# Side-chain edits in a minibinder against a helical backbone metal receptor

The binder covered a mixed surface on the helical backbone metal receptor from Enterobacterales. Target helices presented aliphatic side chains interspersed with glutamates, while the adjoining region supplied a tryptophan, tyrosines, charged residues and exposed backbone. All structures were computed rather than measured, as was every judgment of whether an edit strengthened, weakened or preserved binding.

Target sequence: MKSFLNIAPHRSIWLAFSFLLYGFLYSFLYGFSAPLYAAASRVISLAPSTTELAYAAGLGDQLIAVSAYSDYPEAAKNLEQVADWQGINVERIIALKPDLILAWRGGNPQRPLEQLAALGIPIFYSDVKKVEDVAAELERLADYSPSPD

Starting binder, 63 residues: QREREETLRRYRADFKIFKEWYRENVGDGDDDEDDDEEDERILRAFLALPRSKREQIIRLALA

Predicted starting complex, target first:
């Protein structure tokens, strides 16, 4: 009448406590680490098309500056303009402290974008070659939005 | 997501009208250009315009 019923290794309290402790420490240390795509809060759009797509993707409330001719939606008309067909106001953009720049590949001048990227500012490059690419662009942009989609 | 799907639907419809207008009023481009190259060229012209100008052209094309 002296049987030891609980010799199974997976039921060891010692292993269970170690696993729970590591799981707790891992969650505490890495559970709140920055996600790969932290929501943007200070977004600058450098083209009328990127402005429209930013609003459609749920970034409208995070836009702090836009390009000239960013006339849709109506709210975009109220934002400060930091780019036009003559160029990009790099000094003003830096002073605004953006955490994301939306640029149009092939439409915005390359050298100012390289300067902004060299300062560590993330740049989203819009590169719509087919109208169907708009869907993929919107999904990529939505990853920066605080709105659940 | 519904707003994103509606945006794509609008762009698809507007670009179809704009492309036909562009071919009639601006030109077809080079004969060596394939359909995808032409579409990309016209789409870049479409995206370069303010929304208000695109809408004006679409209204003229549908008149």
């Amino acid at each position: 009448m002296k049987s030891f019923l609980n010799i199974a290794p997976h039921r060891s309290i010692w292993l269970a406590f170690s696993f729970l402790l590591y799981g707790f420490l891992y969650s505490f240390l890495y559970g709140f680490s920055a996600p790969l795509y932290a929501a943007a809060s200070r977004v600058i759009s450098l083209a009328p098309s990127t402005t429209e797509l930013a609003y459609a993707a749920g970034l409208g409330d995070q836009l702090i500056a836009v390009s000239a001719y960013s006339d849709y939606p109506e709210a975009a008309k109220n934002l400060e303009q930091v780019a036009d067909w003559q160029g990009i106001n790099v000094e003003r953009i830096i002073a605004l402290k953006p955490d994301l720049i939306l640029a149009w590949r092939g439409g915005n001048p390359q050298r100012p974008l390289e300067q902004l990227a060299a300062l560590g500012i993330p740049i989203f490059y819009s590169d719509v070659k087919k109208v169907e690419d708009v869907a993929a662009e919107l999904e990529r942009l939505a990853d920066y939005s605080p709105s659940p989609d | 997501q519904r707003e994103r799907e509606e945006t794509l639907r609008r762009y698809r419809a507007d670009f179809k009208i704009f492309k036909e207008w562009y071919r009639e009023n601006v030109g077809d481009g080079d004969d060596d250009e394939d359909d995808d190259e032409e579409d990309e060229r016209i789409l870049r012209a479409f995206l370069a315009l303010p929304r208000s100008k695109r809408e004006q052209i679409i209204r003229l094309a549908l008149a």

Binder helix 1 lay against target A56, V131, V134 and L138. Helix 2 ran past target V128 to K130 and W104, and a short loop led into helix 3, which met target E52, D71 and Y72. Each variant was made from, and compared with, the best design so far, termed the baseline.

## A48R and R54D

Binder A48, in helix 2, rested against target W104, and R54, in helix 3, formed a salt bridge with target E52. The binder bearing A48R and R54D was predicted to underperform the baseline by a wide margin. R48 kept target W104 and reached W85, but D54 had no stable partner. Replacing a positive charge with a negative one near target E52 may have been costly, even though binder R10 took over the salt bridge.

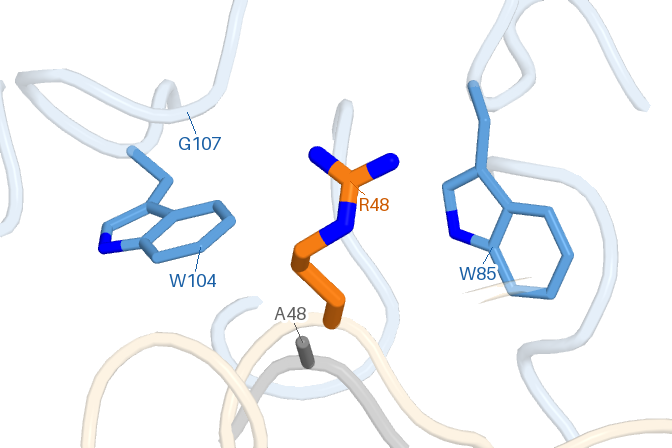
A48R beside target W85, W104 and G107, with the old side chain in gray, the new one in orange and target residues in blue. Throughout, dashed lines are the polar contacts of just the one model drawn; the text goes by what most predictions agree on, which may be fewer bonds.

## R2P

Binder R2, at the start of helix 1, made no lasting contact with the target. Predicted affinity rose with R2P, and the edit was carried forward. The proline made no lasting contact either, leaving the gain unexplained by the interface, although proline often suits the first turn of a helix.

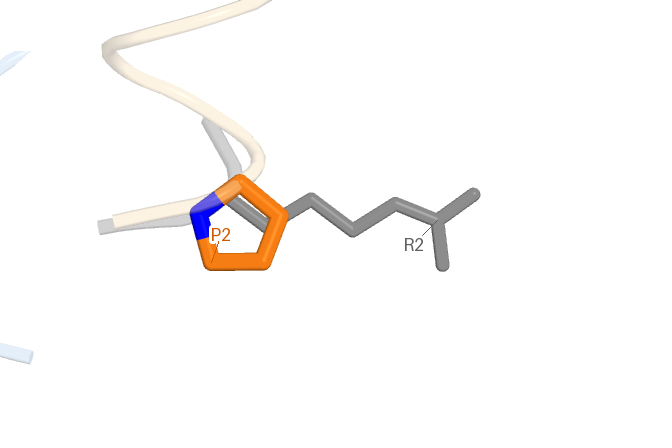
R2P, with no target residue near enough to be drawn.

## R44K and R51S

Binder R44, in helix 2, lay against target W104 and hydrogen-bonded to the R105 backbone. Binder R51, in helix 3, contacted target D71 and Y72 and formed a salt bridge with E52. With R44K and R51S, the binder was expected to hold the target less firmly. K44 lost the backbone hydrogen bond and S51 the salt bridge, although both kept their aromatic neighbours. Either polar loss could have contributed.

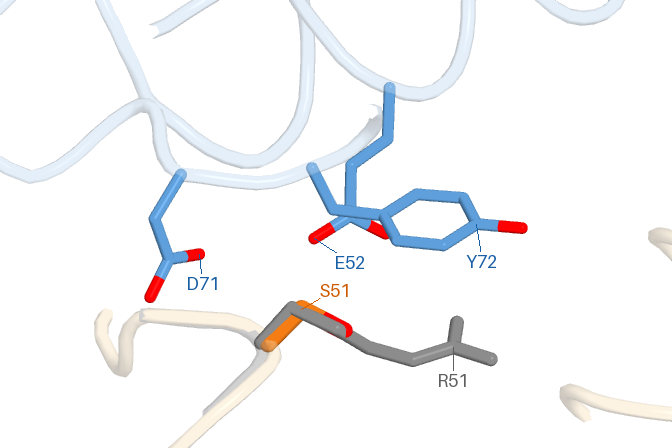
R51S with target E52, D71 and Y72.

## R44H and L47S

In binder helix 2, R44 engaged target W104 and R105, while L47 sat against target S49 and V128. The variant bearing R44H and L47S fell short of the baseline in the predictions. H44 retained target W104 and bonded to the G106 backbone, whereas S47 exchanged its former partners for W104. Binder Y11 also lost its hydrogen bond to target E52. Removing leucine's nonpolar bulk was a plausible cause, though not an isolated one.

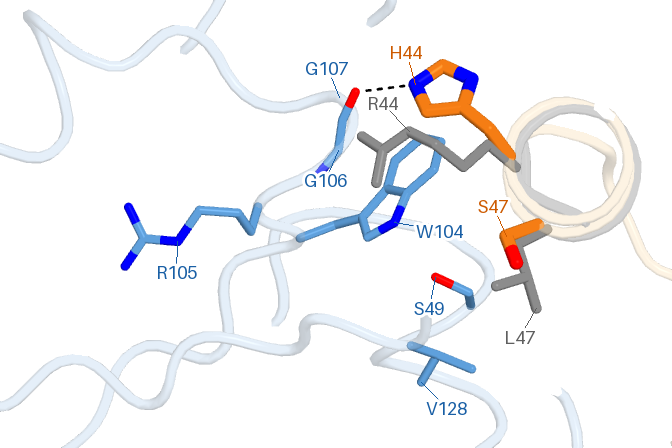
R44H and L47S among target S49, W104, R105, G106 and V128.

## R4M

Binder R4, in helix 1, touched target L138, formed a salt bridge with E139 and bonded to the P148 backbone. Computed affinity stayed about level with R4M, and the baseline was retained. M4 lay against target A57 and L138, and binder L8 reached target A135, suggesting that nonpolar packing offset the lost polar interactions.

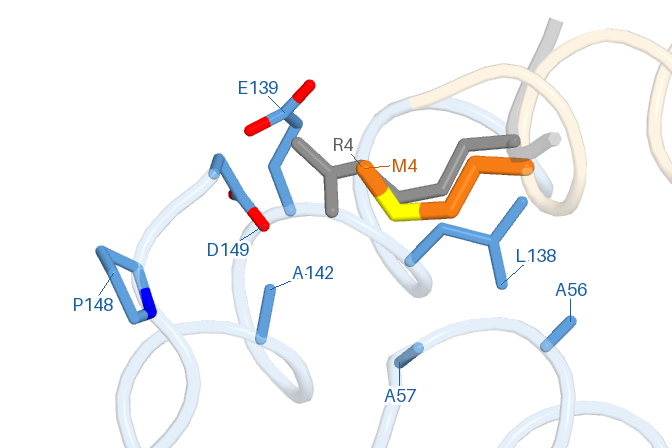
R4M near target A57, L138, E139 and P148.

## R12T

Binder R12, in helix 1, formed a salt bridge with target E132. With R12T, the binder was predicted to hold the target about as firmly, and the edit was not adopted. T12 only grazed target V131. The salt bridge probably contributed little, as is common for charge pairs open to water.

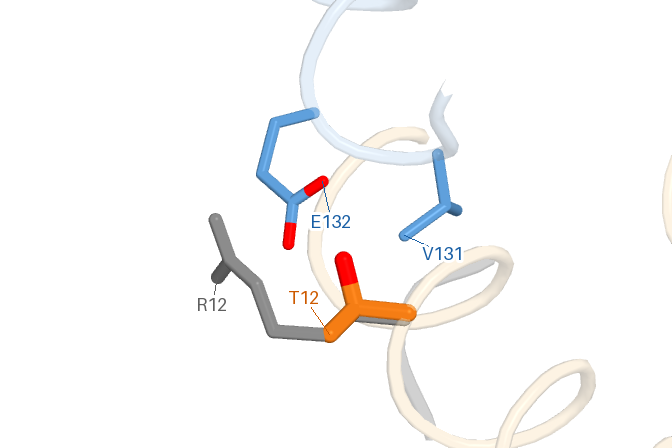
R12T beside target V131 and E132.

## L8E and L43K

Binder L8, in helix 1, contacted target V134, and L43, in helix 2, lay along target V128, K129 and K130. The binder bearing L8E and L43K performed far below the baseline in the calculations. It could not be placed reliably on the target, so its contacts were unknown. Charged groups were probably costly to bury against these valines, although the two edits could not be separated.

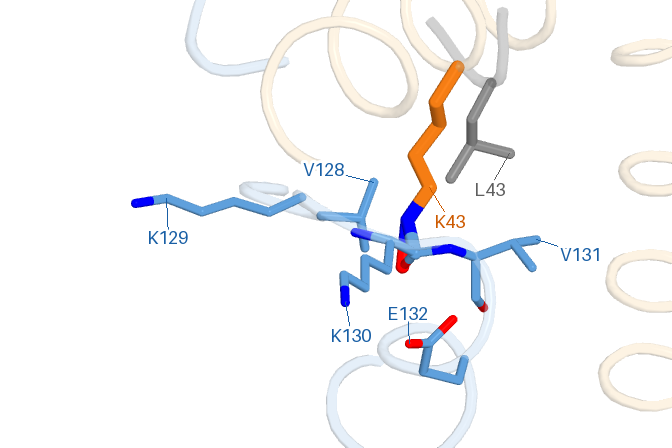
L43K with target V128 through E132.

## Y11V and L43W

Binder Y11, in helix 1, hydrogen-bonded to target E52 and touched V134, while binder L43 adjoined target V128 to K130. Predicted affinity dropped sharply with Y11V and L43W. W43 extended to target V131 and V134 and bonded to the V128 backbone, but V11 met only target V131, and binder L47 lost target V128. The missing tyrosine hydroxyl, crowding by tryptophan, or both may have outweighed the added contacts.

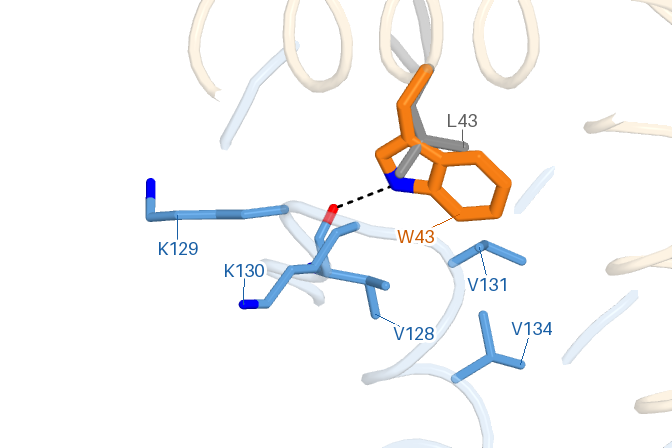
L43W against target V128, K129, K130, V131 and V134.

## L47F

Binder L47 occupied a site beside target S49 and V128. With L47F, the modelled binder held the target less firmly. Phenylalanine kept the same partners, but binder T7 lost contact with target A56. The larger, rigid ring may have altered how the helices seated.

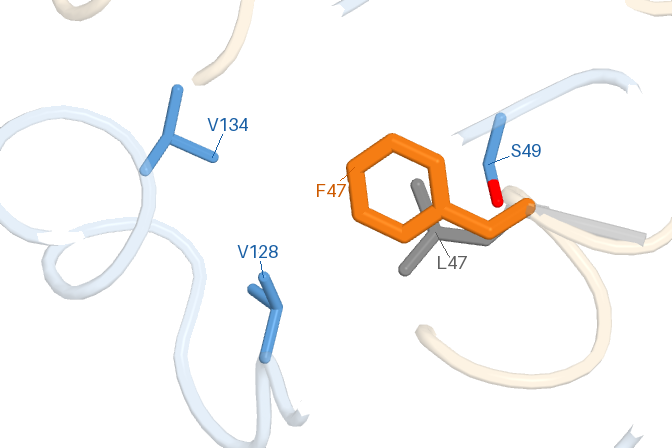
L47F near target S49, V128 and V134.

## P50V

Binder P50, in the loop between helices 2 and 3, rested on target Y69. The binder bearing P50V was predicted to fare much worse than the baseline, and no dependable bound arrangement emerged. Valine is similar in size to proline but branches at its β-carbon and lacks the ring, so it may have disturbed the turn that positioned helix 3.

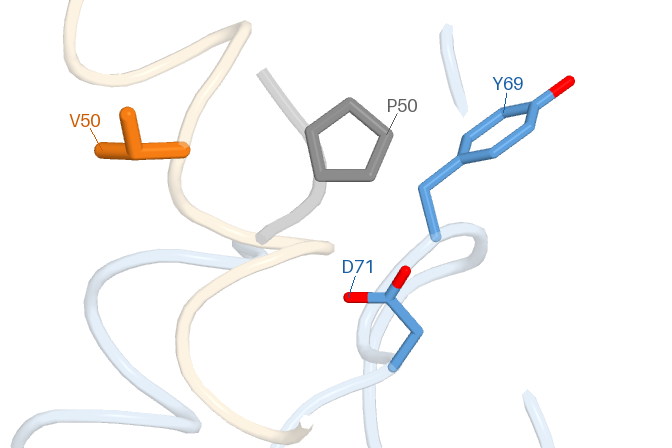
P50V beside target Y69 and D71, with the variant superimposed on the earlier design's pose.

## Q1S and L8Y

Binder Q1, at the amino terminus, had no steady partner, and L8 touched target V134. Computed affinity increased with Q1S and L8Y, and both entered the baseline alongside R2P. Y8 spread across target E132, V134 and A135, while S1 only brushed target P148 and D149. Binder R4 gained packing against target E139 and A142 and a salt bridge with D149. Either the broader aromatic surface or a better-seated terminus could have helped.

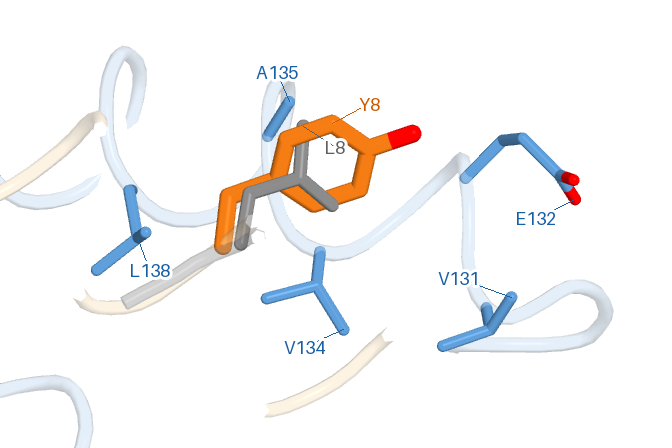
L8Y among target V131, E132, V134, A135 and L138.

## E40Y and P50K

Binder E40, in helix 2, lay against target K129, and P50 against target Y69. With E40Y and P50K, the binder was expected to hold the target about as firmly, and neither edit was kept. Both contacts persisted, and K50 also reached target D71, whose negative charge may have helped accommodate lysine. Binder R44 lost its bonds to the target backbone, while L47 gained target W104, so gains and losses may have balanced.

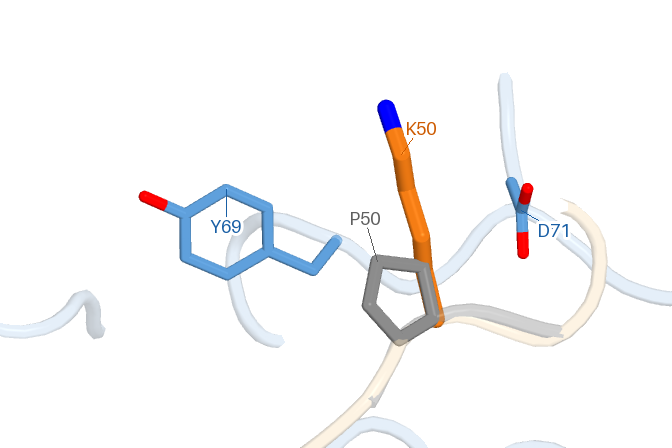
P50K with target Y69 and D71.

## F15M and E40I

Binder F15, in helix 1, covered target V131, and E40 contacted target K129. The variant bearing F15M and E40I trailed the baseline in predicted binding. Both replacements kept those partners, but nearby contacts rearranged: binder Y8 and R12 gained target V131 as L43 lost it, and binder R44 traded its backbone bonds for a salt bridge with target D127. Flexible methionine may have supported this patch less well than a ring, though E40I could also have been responsible.

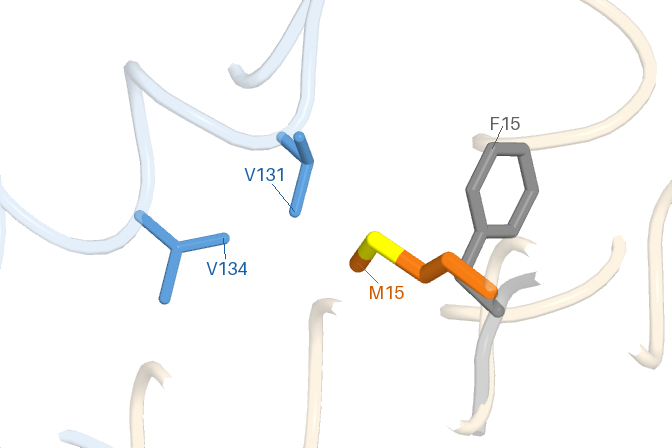
F15M beside target V131 and V134.

## E40Q and P50Y

In the baseline, binder E40 and P50 still met target K129 and Y69, respectively. Modelled affinity fell steeply with E40Q and P50Y. The binder shifted on the target, with Q40 retaining target K129 but Y50 only skimming target E52. Binder R44 lost target W104 and R105, and R4 its salt bridge with target D149. A bulky ring in the loop was a likely, but unproven, source of the displacement.

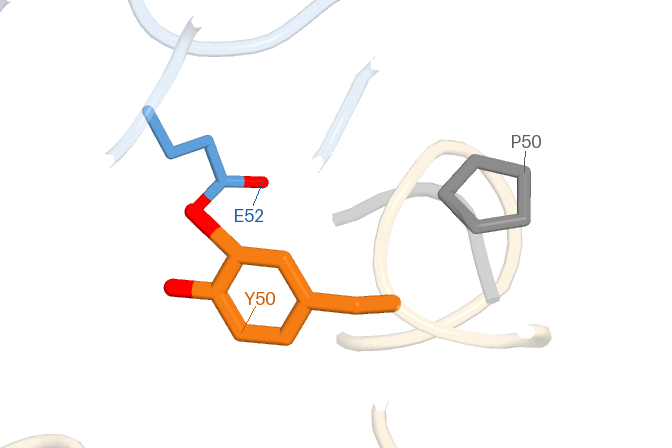
P50Y near target E52, with the old binder superimposed on the new pose.

## P50I

This edit replaced only binder P50, the partner of target Y69. With P50I, the binder was predicted to hold the target far less firmly, and its placement became uncertain. Isoleucine shares valine's β-branch, which the tolerated lysine lacks, suggesting that bulk close to the backbone suited this turn poorly.

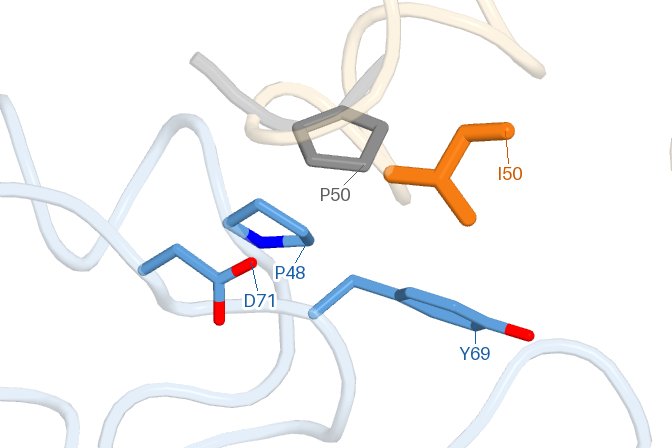
P50I with target P48, Y69 and D71.

## Y8L and R44K

Binder Y8 spanned target E132, V134 and A135, while R44 lay against target W104 and G106 and bonded to the R105 and G106 backbone. The binder bearing Y8L and R44K was computed to underperform the baseline. L8 lost target E132, and K44 kept the packing without the hydrogen bonds. Both leucine's smaller surface and the absence of arginine's guanidinium group may have mattered.

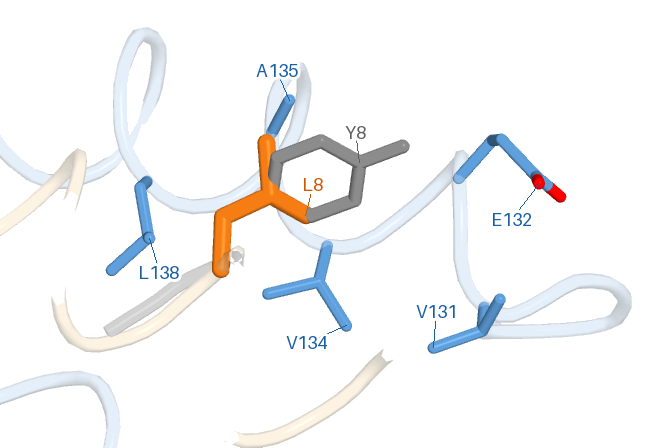
Y8L near target V131, E132, V134, A135 and L138.

## R12Y and F15I

In binder helix 1, R12 now made only glancing contact with target V131, on which F15 rested. Predicted affinity declined greatly with R12Y and F15I. Both new residues contacted target V131, but binder L43 lost it. Binder R4 also lost its salt bridge with target D149, and R44 its bond to target G106. Repacking around the valine may have unsettled the wider interface.

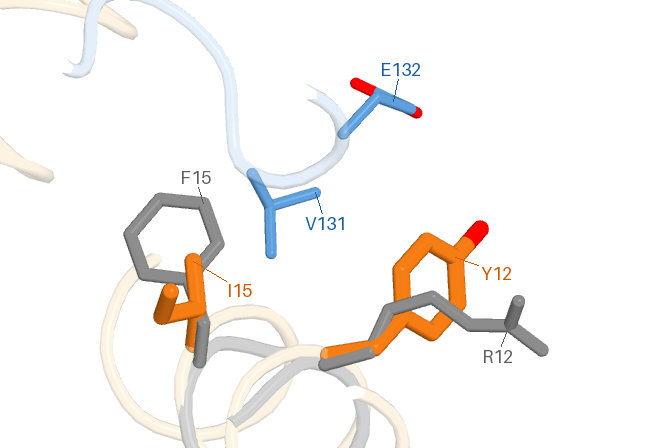
R12Y and F15I beside target V131 and E132.

## E3R and R9Q

In binder helix 1, E3 touched target A56, whereas R9 had no persistent target contact. With E3R and R9Q, the binder was predicted to hold the target more firmly, and both edits were kept. R3 preserved the packing and hydrogen-bonded to the backbone of target A56 and P148, while Q9 remained unengaged. Arginine can donate hydrogen bonds to backbone carbonyls, unlike glutamate, which offered a plausible explanation without excluding a role for R9Q.

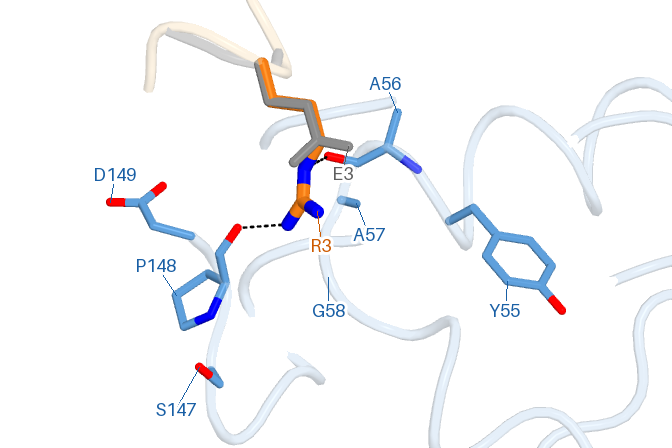
E3R among target A56, A57, G58, P148 and D149.

## The combined edits: Q1S, R2P, E3R, L8Y and R9Q

The best design overall carried these five edits. Its predicted binding was far better than that of the starting design, and its interface was modelled with confidence.

Final sequence: SPRREETYQRYRADFKIFKEWYRENVGDGDDDEDDDEEDERILRAFLALPRSKREQIIRLALA

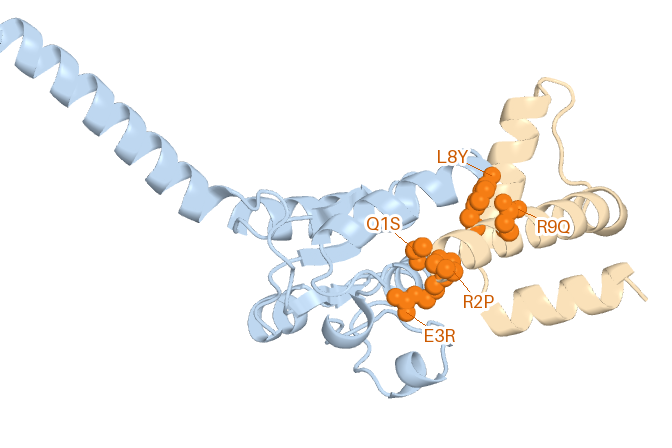
The final complex, with the target in pale blue, the binder in pale orange and side chains that differ from the start as orange spheres.

## What the predictions favored

The predictions favored a nonpolar centre of well-fitted side chains: binder F15 on target V131, L43 along target V128 to V131, and L47 against target S49 and V128. At binder position 47, leucine was preferred to phenylalanine. Tyrosine at position 8, across target E132, V134 and A135, and arginine at position 3, reaching the target backbone, each appeared in an improved pair of edits. Proline at position 2 helped on its own without a steady contact.

Around this centre, the favored designs kept binder Y11, R51 and R54 as polar partners for target E52, S52 for target D71, and R44 beside target W104 and G106. Support for these came from contacts and paired edits, so their individual weights remained uncertain. Binder positions 4, 12 and 40 each tolerated a replacement in at least one variant.

The predictions argued most directly against β-branched residues at binder position 50, where proline suited the turn beside target Y69 and lysine was tolerated together with E40Y. Paired edits also cautioned against tyrosine at 50, charges at 8 and 43, tryptophan at 43, an acid at 54, and removal of the aromatic rings at 11 and 15.